The target is a TusC homolog from Paraphotobacterium marinum.

Target sequence: MRIKCYVRIFINGGSGGTVLRDIGFIFTTPPYFDNYARDGFDMLLSIASYTDNIKVFFVENAVLQLIKNQKANQIMYQDYLSKIRLLELYEIQQIFVCKDAINKRNLSRDCIYLIDDMKIVNQTIINNEIRLCKKILRF

Starting nanobody, numbered sequentially along the chain: DVQLVESGGGVVQPGGSLRLSCVASGYTSGAIIFGWYRQAPGKEREKVAHIYWLGGTRYADSAKGRFTISRDESKNTVYLQMNSLRPEDTAAYYCRAAGIDPDGDYWGQGTLVTVSS

Co-folded model of the target and the binder:
């Protein structure tokens, strides 16, 4: 069994005493098209049970993973609620959502259910936060 | 119908040890975390330790190296071993169980720990 995980390790060696600690989890794929988004989320939770040093990024089509389903589709709504609840239970506080990806897909902010720790920011800010991570895992 | 009952609190000298127990009864849901929290008089309740359903553990900075959370699934019991106790550890200690269902977030009634010189 092969798990396909595209891992791009971006290592920024601290200069002048800066120590990079965070592991960045970049989600790029939409829901329901493959197992990699689910495998990535499972890996996120596994690592999060041992460390607070985590950043989570929803970019590109992964912003679709955060959409509230306004219809009575309980399966999709329960999956969304479970993901949000798990982020809260694991106290993952550094969560970034790409504003450009939201706008490109003509989504409104009301379509996306955000918890207080999620920040909607442009891609430039996301790129800067990624550069501050010790390691990056992409899904 | 879930109850969490803490025990093991008491009065202890600085440098001493206590072991807290939390027995869960009526619990049938899939808990994701069990935790110990504490609240000193006039302060906000704060996390001390979490244990996750697959055994990972996380600790508040104030507890690292001194406290150990563990679980005995056969007894439906979660423990907090507290070593090298300090007066600032004096608080009511609460057990928590939480899972996917936010309405299934359960707390015990607490057990008092007093560390006095």
């Amino acid at each position: 069994m092969r798990i396909k995980c595209y891992v791009r390790i971006f290592i920024n060696g601290g200069s002048g005493g800066t120590v990079l600690r965070d592991i960045g989890f970049i989600f790029t794929t939409p829901p329901y098209f493959d197992n990699y988004a689910r495998d990535g989320f499972d890996m996120l939770l596994s690592i999060a049970s041992y460390t607070d040093n985590i950043k989570v990024f929803f970019v590109e089509n992964a912003v679709l993973q955060l959409i509230k389903n306004q219809k009575a589709n309980q399966i999709m709504y329960q999956d969304y609620l479970s993901k949000i609840r798990l982020l809260e239970l694991y106290e993952i506080q550094q969560i970034f959502v790409c504003k450009d990806a939201i706008n490109k897909r003509n989504l409104s902010r009301d379509c996306i259910y955000l918890i207080d720790d999620m920040k909607i920011v442009n891609q430039t800010i996301i790129n800067n936060e990624i550069r501050l991570c010790k390691k990056i895992l992409r899904f | 119908d879930v109850q969490l009952v803490e025990s093991g609190g008491g009065v202890v000298q600085p440098g001493g040890s206590l072991r807290l127990s939390c027995v869960a009864s009526g619990y049938t849901s899939g808990a994701i975390i069990f935790g110990w929290y504490r609240q000193a008089p006039g302060k906000e309740r704060e996390k001390v330790a979490h244990i996750y359903w697959l055994g990972g553990t996380r600790y508040a900075d104030s507890a690292k190296g001194r406290f150990t959370i563990s679980r005995d699934e056969s007894k439906n019991t979660v423990y907090l071993q507290m070593n090298s106790l300090r007066p600032e550890d004096t608080a009511a200690y609460y057990c928590r169980a939480a899972g996917i269902d936010p309405d299934g977030d359960y707390w015990g009634q607490g057990t008092l720990v007093t560390v006095s010189s």

All structures here are computed rather than measured, so every effect on binding is a prediction.

With A98→I in CDR3, the nanobody is predicted to bind more loosely than the parent, meaning the best design so far. A98 only grazes target R85 and L89, and the isoleucine variant has no reliable pose. A branched side chain may be too bulky here, and the substitution is dropped.

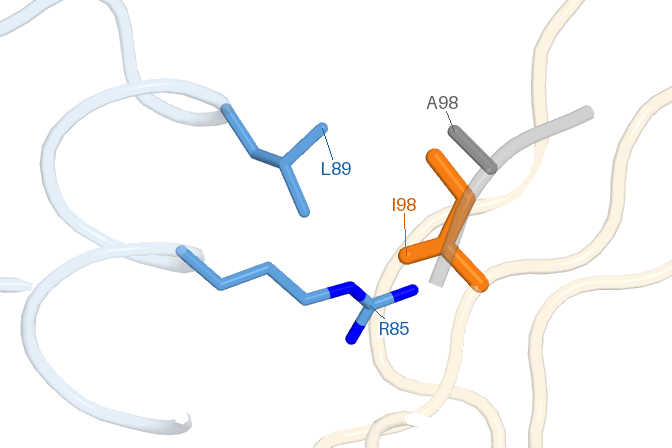
A98→I beside target R85 and L89, with the old side chain gray, the new one orange and target residues blue. Throughout, dashed lines are the polar contacts of just the one model drawn; the text follows the consensus of the predictions, so the two can differ.

The next variant combines I32→M in CDR1 with Y52→W in CDR2, and its modeled binding is greatly impaired. In the parent, I32 rests against target L86, L89 and Y90, while Y52 lies against target S49 and Y90. Longer or larger side chains may disturb this packing, but the variant cannot be placed with confidence and neither substitution is isolated.

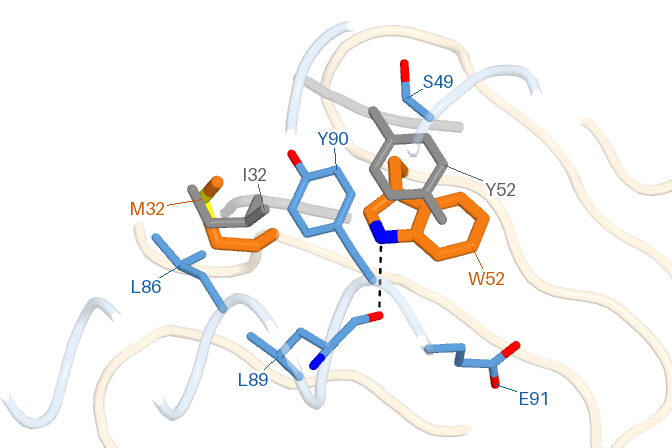
I32→M and Y52→W with target S49, L86, L89, Y90 and E91.

For G56→N with T57→I, both in CDR2, binding is expected to be far weaker than the parent's. The original residues only brush target S49 and Y50, and no dependable pose emerges for the variant. Such slight contacts do not explain the loss, although replacing a glycine can restrict a loop's shape.

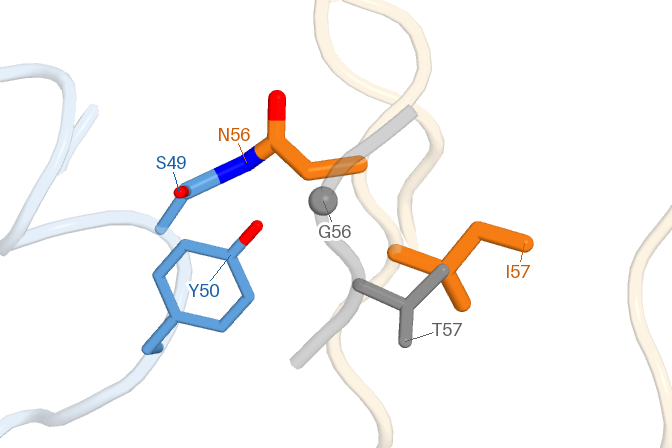
G56→N and T57→I near target S49 and Y50.

Carrying I33→A in CDR1 and G55→S in CDR2, the binder is predicted to hold the target much more loosely. Parental I33 meets target L89, and G55 sits at the edge of target Y50. Alanine would offer the leucine less hydrophobic surface, but the pose is uncertain and either substitution could be responsible.

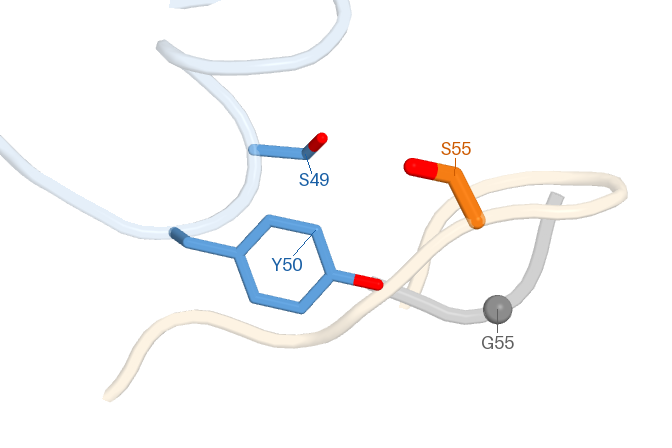
G55→S near target S49 and Y50, with the variant laid onto the parent's pose.

Modeling R58→I in CDR2 appears to leave binding about unchanged. R58 hydrogen-bonds to the backbone of target A48 and Y90, lies against S49 and Y50, and forms salt bridges with target D52 and E91. Isoleucine gives up the polar interactions and packs against target S49, Y50 and T51, while binder I33 loses contact with target L89. Packing may therefore compensate for the missing charge. The parent is retained.

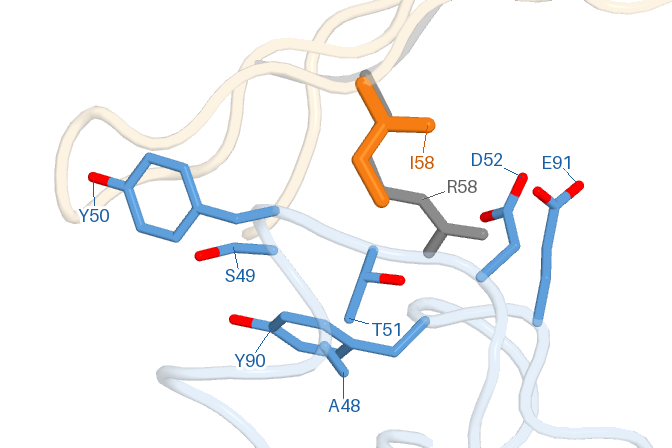
R58→I with target A48 to D52, Y90 and E91.

For the CDR2 variant W53→L, expected binding is on par with the parent's. Tryptophan hydrogen-bonds to target Y90, whereas leucine makes no persistent contact, and binder I33 again parts from target L89. The hydrogen bond seems to contribute little, but the substitution brings no gain and is not kept.

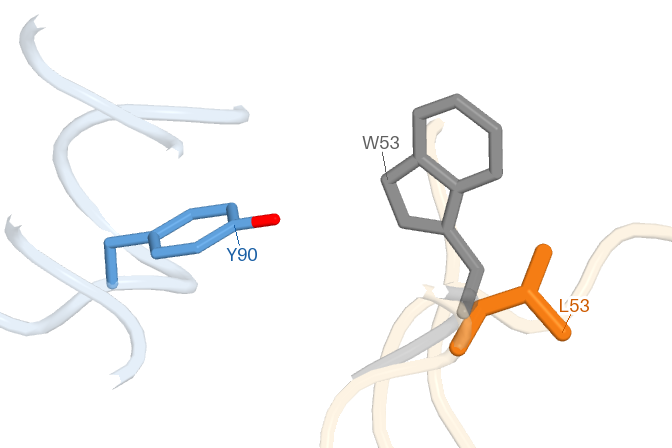
W53→L beside target Y90.

With D105→N in CDR3, the nanobody is predicted to bind more loosely. Aspartate and asparagine both make only marginal contact with target R85, so the contacts do not account for the difference. One possibility is that a negative charge helps near this arginine, particularly as binder R96 places another positive charge close by.

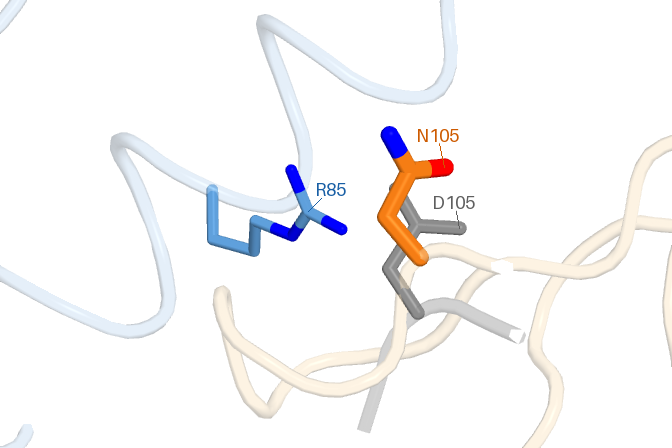
D105→N beside target R85.

The substitution A98→Q appears in the model to impair binding severely. Alanine's light contact with target R85 and L89 gives way to a complex with no trustworthy pose. Polar glutamine and hydrophobic isoleucine are both unfavorable here, which suggests that size is the shared problem.

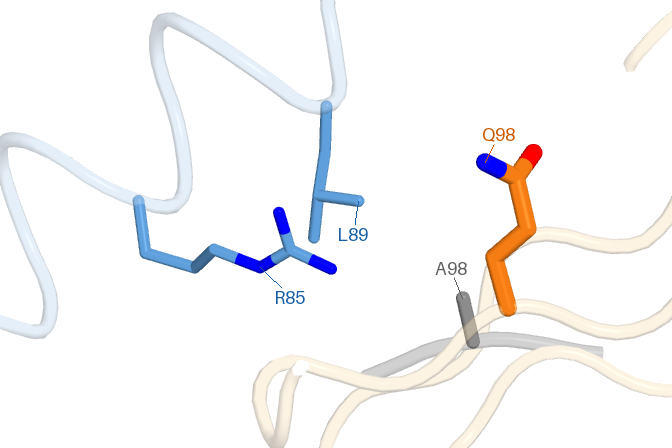
A98→Q with target R85 and L89.

For the R58→K variant, binding is expected to be stronger than the parent's. Lysine preserves the hydrogen bonds to the backbone of target A48 and Y90 and the salt bridges with target D52 and E91, and its packing extends across target A48 to D52. Binder H50 gains a hydrogen bond to target E91, while binder W53 loses its bond to target Y90. The slimmer cation may fit better, combining arginine's polar interactions with broader packing. This variant becomes the parent.

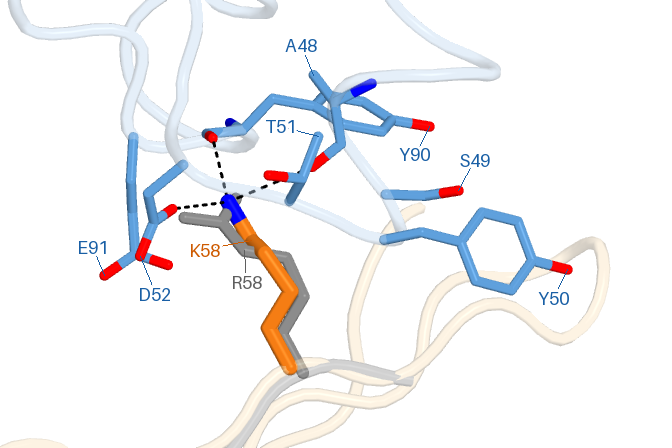
R58→K with target A48 to D52, Y90 and E91.

On this new parent, D105→K is predicted to loosen binding. The faint contact with target R85 disappears, and binder K58 no longer rests against target A48. As with asparagine, removing the acid is unfavorable, consistent with a useful attraction to the target arginine. D105 stays.

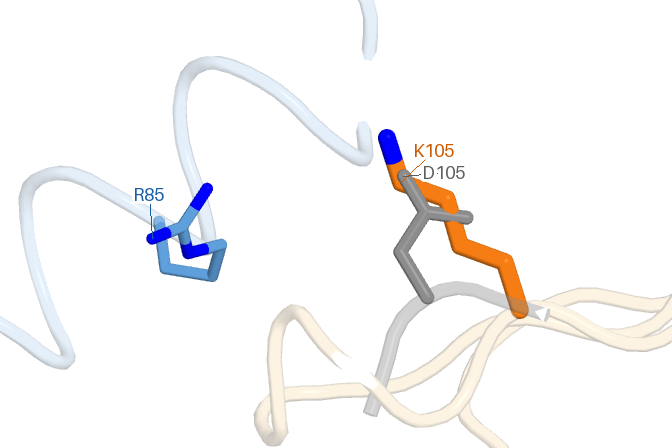
D105→K near target R85.

Modeled together, Y52→L and K58→F appear to weaken binding greatly, and the pose is unresolved. The pair removes the aromatic ring that meets target S49 and Y90, along with the amine that pairs with target D52 and E91. Since isoleucine was tolerated at binder position 58, lost charge alone is an unlikely explanation.

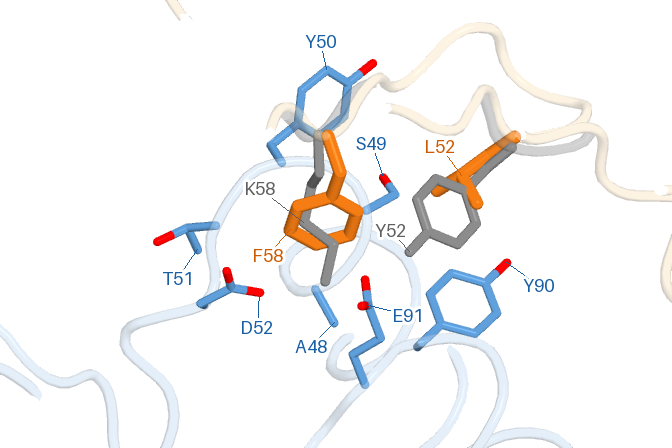
Y52→L and K58→F with target A48 to D52, Y90 and E91, the variant laid onto the parent's pose.

For A98→V, expected binding is weaker than the parent's. Valine grazes target R85 and L89 as alanine does, but other contacts rearrange. Binder I32 leaves target L89 and Y90, and binder H50 stops packing against target E91. Binder I33 reaches target Y90, binder Y52 hydrogen-bonds to the backbone of target L89, and the backbone of binder L54 bonds to target Y50. Even modest bulk at position 98 may shift the interface unfavorably, so alanine remains.

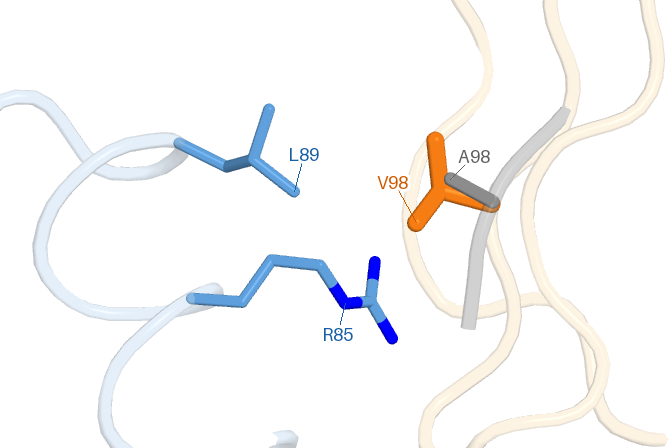
A98→V with target R85 and L89, the parent laid onto the variant's pose.

With I33→F and K58→M, the nanobody is predicted to bind far more loosely. Phenylalanine enlarges the side chain facing target L89, and methionine cannot form lysine's salt bridges with target D52 and E91. No convincing pose is found, and the effects of the two substitutions cannot be separated.

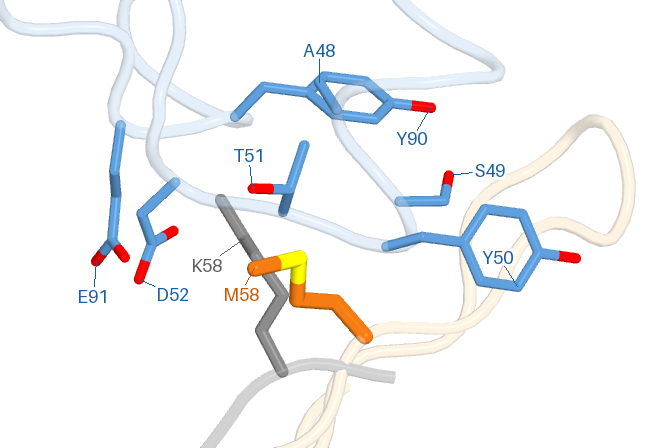
K58→M with target A48 to D52, Y90 and E91.

In the model, G55→Y leaves binding essentially unaffected. Tyrosine, like glycine, only skims target Y50, so the added ring finds no substantial partner. Position 55 seems to have room for a large side chain without benefiting from it, and the parent is unchanged.

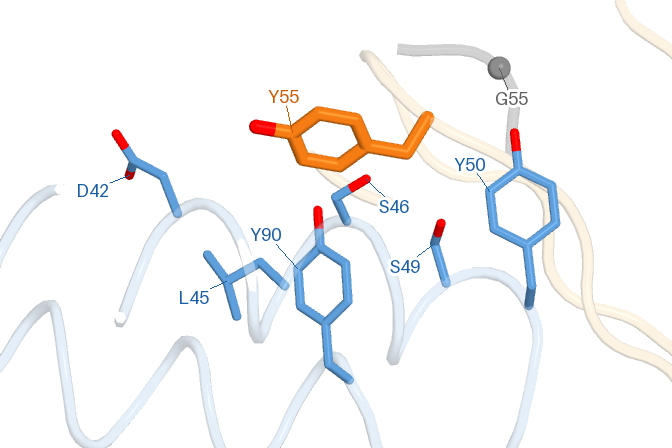
G55→Y with target D42, L45, S46, S49, Y50 and Y90, the parent laid onto the variant's pose.

For G56→Q with D105→G, binding is expected to be much weaker, with no well-defined pose. G56 lightly touches target S49 and Y50, and D105 lies near target R85. Removing the acid was already unfavorable on its own. Both variants that replace G56 fare very poorly, but neither tests that position alone.

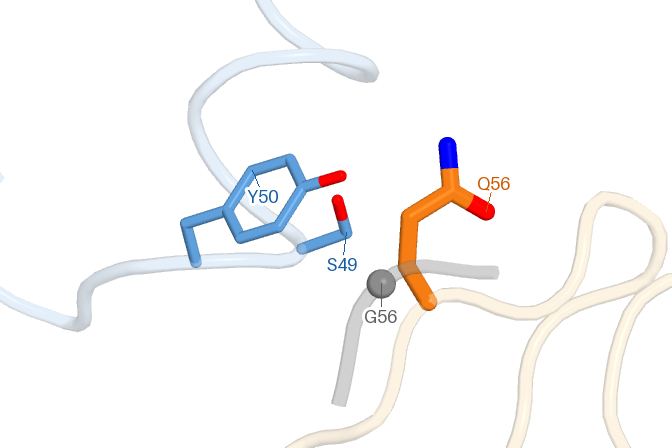
G56→Q near target S49 and Y50.

With I32→V in CDR1 and L54→N in CDR2, the nanobody is predicted to bind more tightly. The smaller valine maintains the packing against target L86, L89 and Y90. L54 has no lasting contact, whereas asparagine hydrogen-bonds to target S49. Binder Y52 also gains hydrogen bonds to target E91 and the backbone of L89. These polar contacts plausibly explain the improvement, although neither substitution can be credited separately. Both are kept.

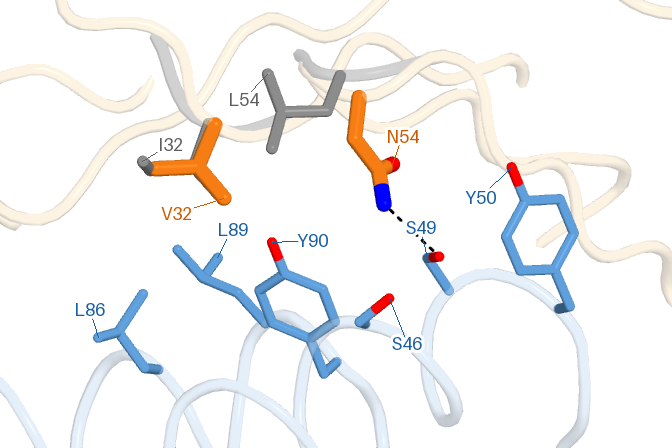
I32→V and L54→N with target S46, S49, Y50, L86, L89 and Y90.

The best design carries I32→V, L54→N and R58→K. It is predicted to bind far better than the starting nanobody, with moderate confidence in the modeled interface. In its model, binder W53 hydrogen-bonds to target Y90, binder T57 makes a backbone-to-backbone hydrogen bond with target S49, and binder D105 forms a salt bridge with target R85.

Final sequence: DVQLVESGGGVVQPGGSLRLSCVASGYTSGAVIFGWYRQAPGKEREKVAHIYWNGGTKYADSAKGRFTISRDESKNTVYLQMNSLRPEDTAAYYCRAAGIDPDGDYWGQGTLVTVSS

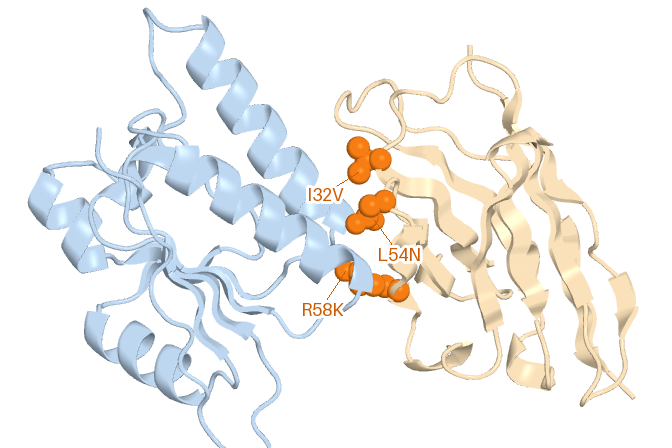
The final complex, with the target pale blue, the binder pale orange and side chains that differ from the start as orange spheres.

For this target, the predictions favor compact aliphatic side chains against the helical surface formed by L86, L89 and Y90, supplied by binder V32, I33 and I100. Binder Y52 adds an aromatic ring against target S49 and Y90, with hydrogen bonding nearby. Lysine is the preferred residue among those tried at binder position 58, where it reaches the acidic loop residues D52 and E91 of the target. Binder K47 and H50 also engage target E91. Near target R85, which the backbone of binder G99 hydrogen-bonds, the models favor aspartate at binder position 105. Asparagine at binder position 54 suits target S49, although the evidence comes from a paired substitution.

The predictions argue against enlarging binder A98 or removing the charge of D105. Replacing binder I33, Y52 or G56 also looks risky, though each was changed only alongside another residue. Binder positions 53 and 55 tolerate the single substitutions tried but offer no predicted gain.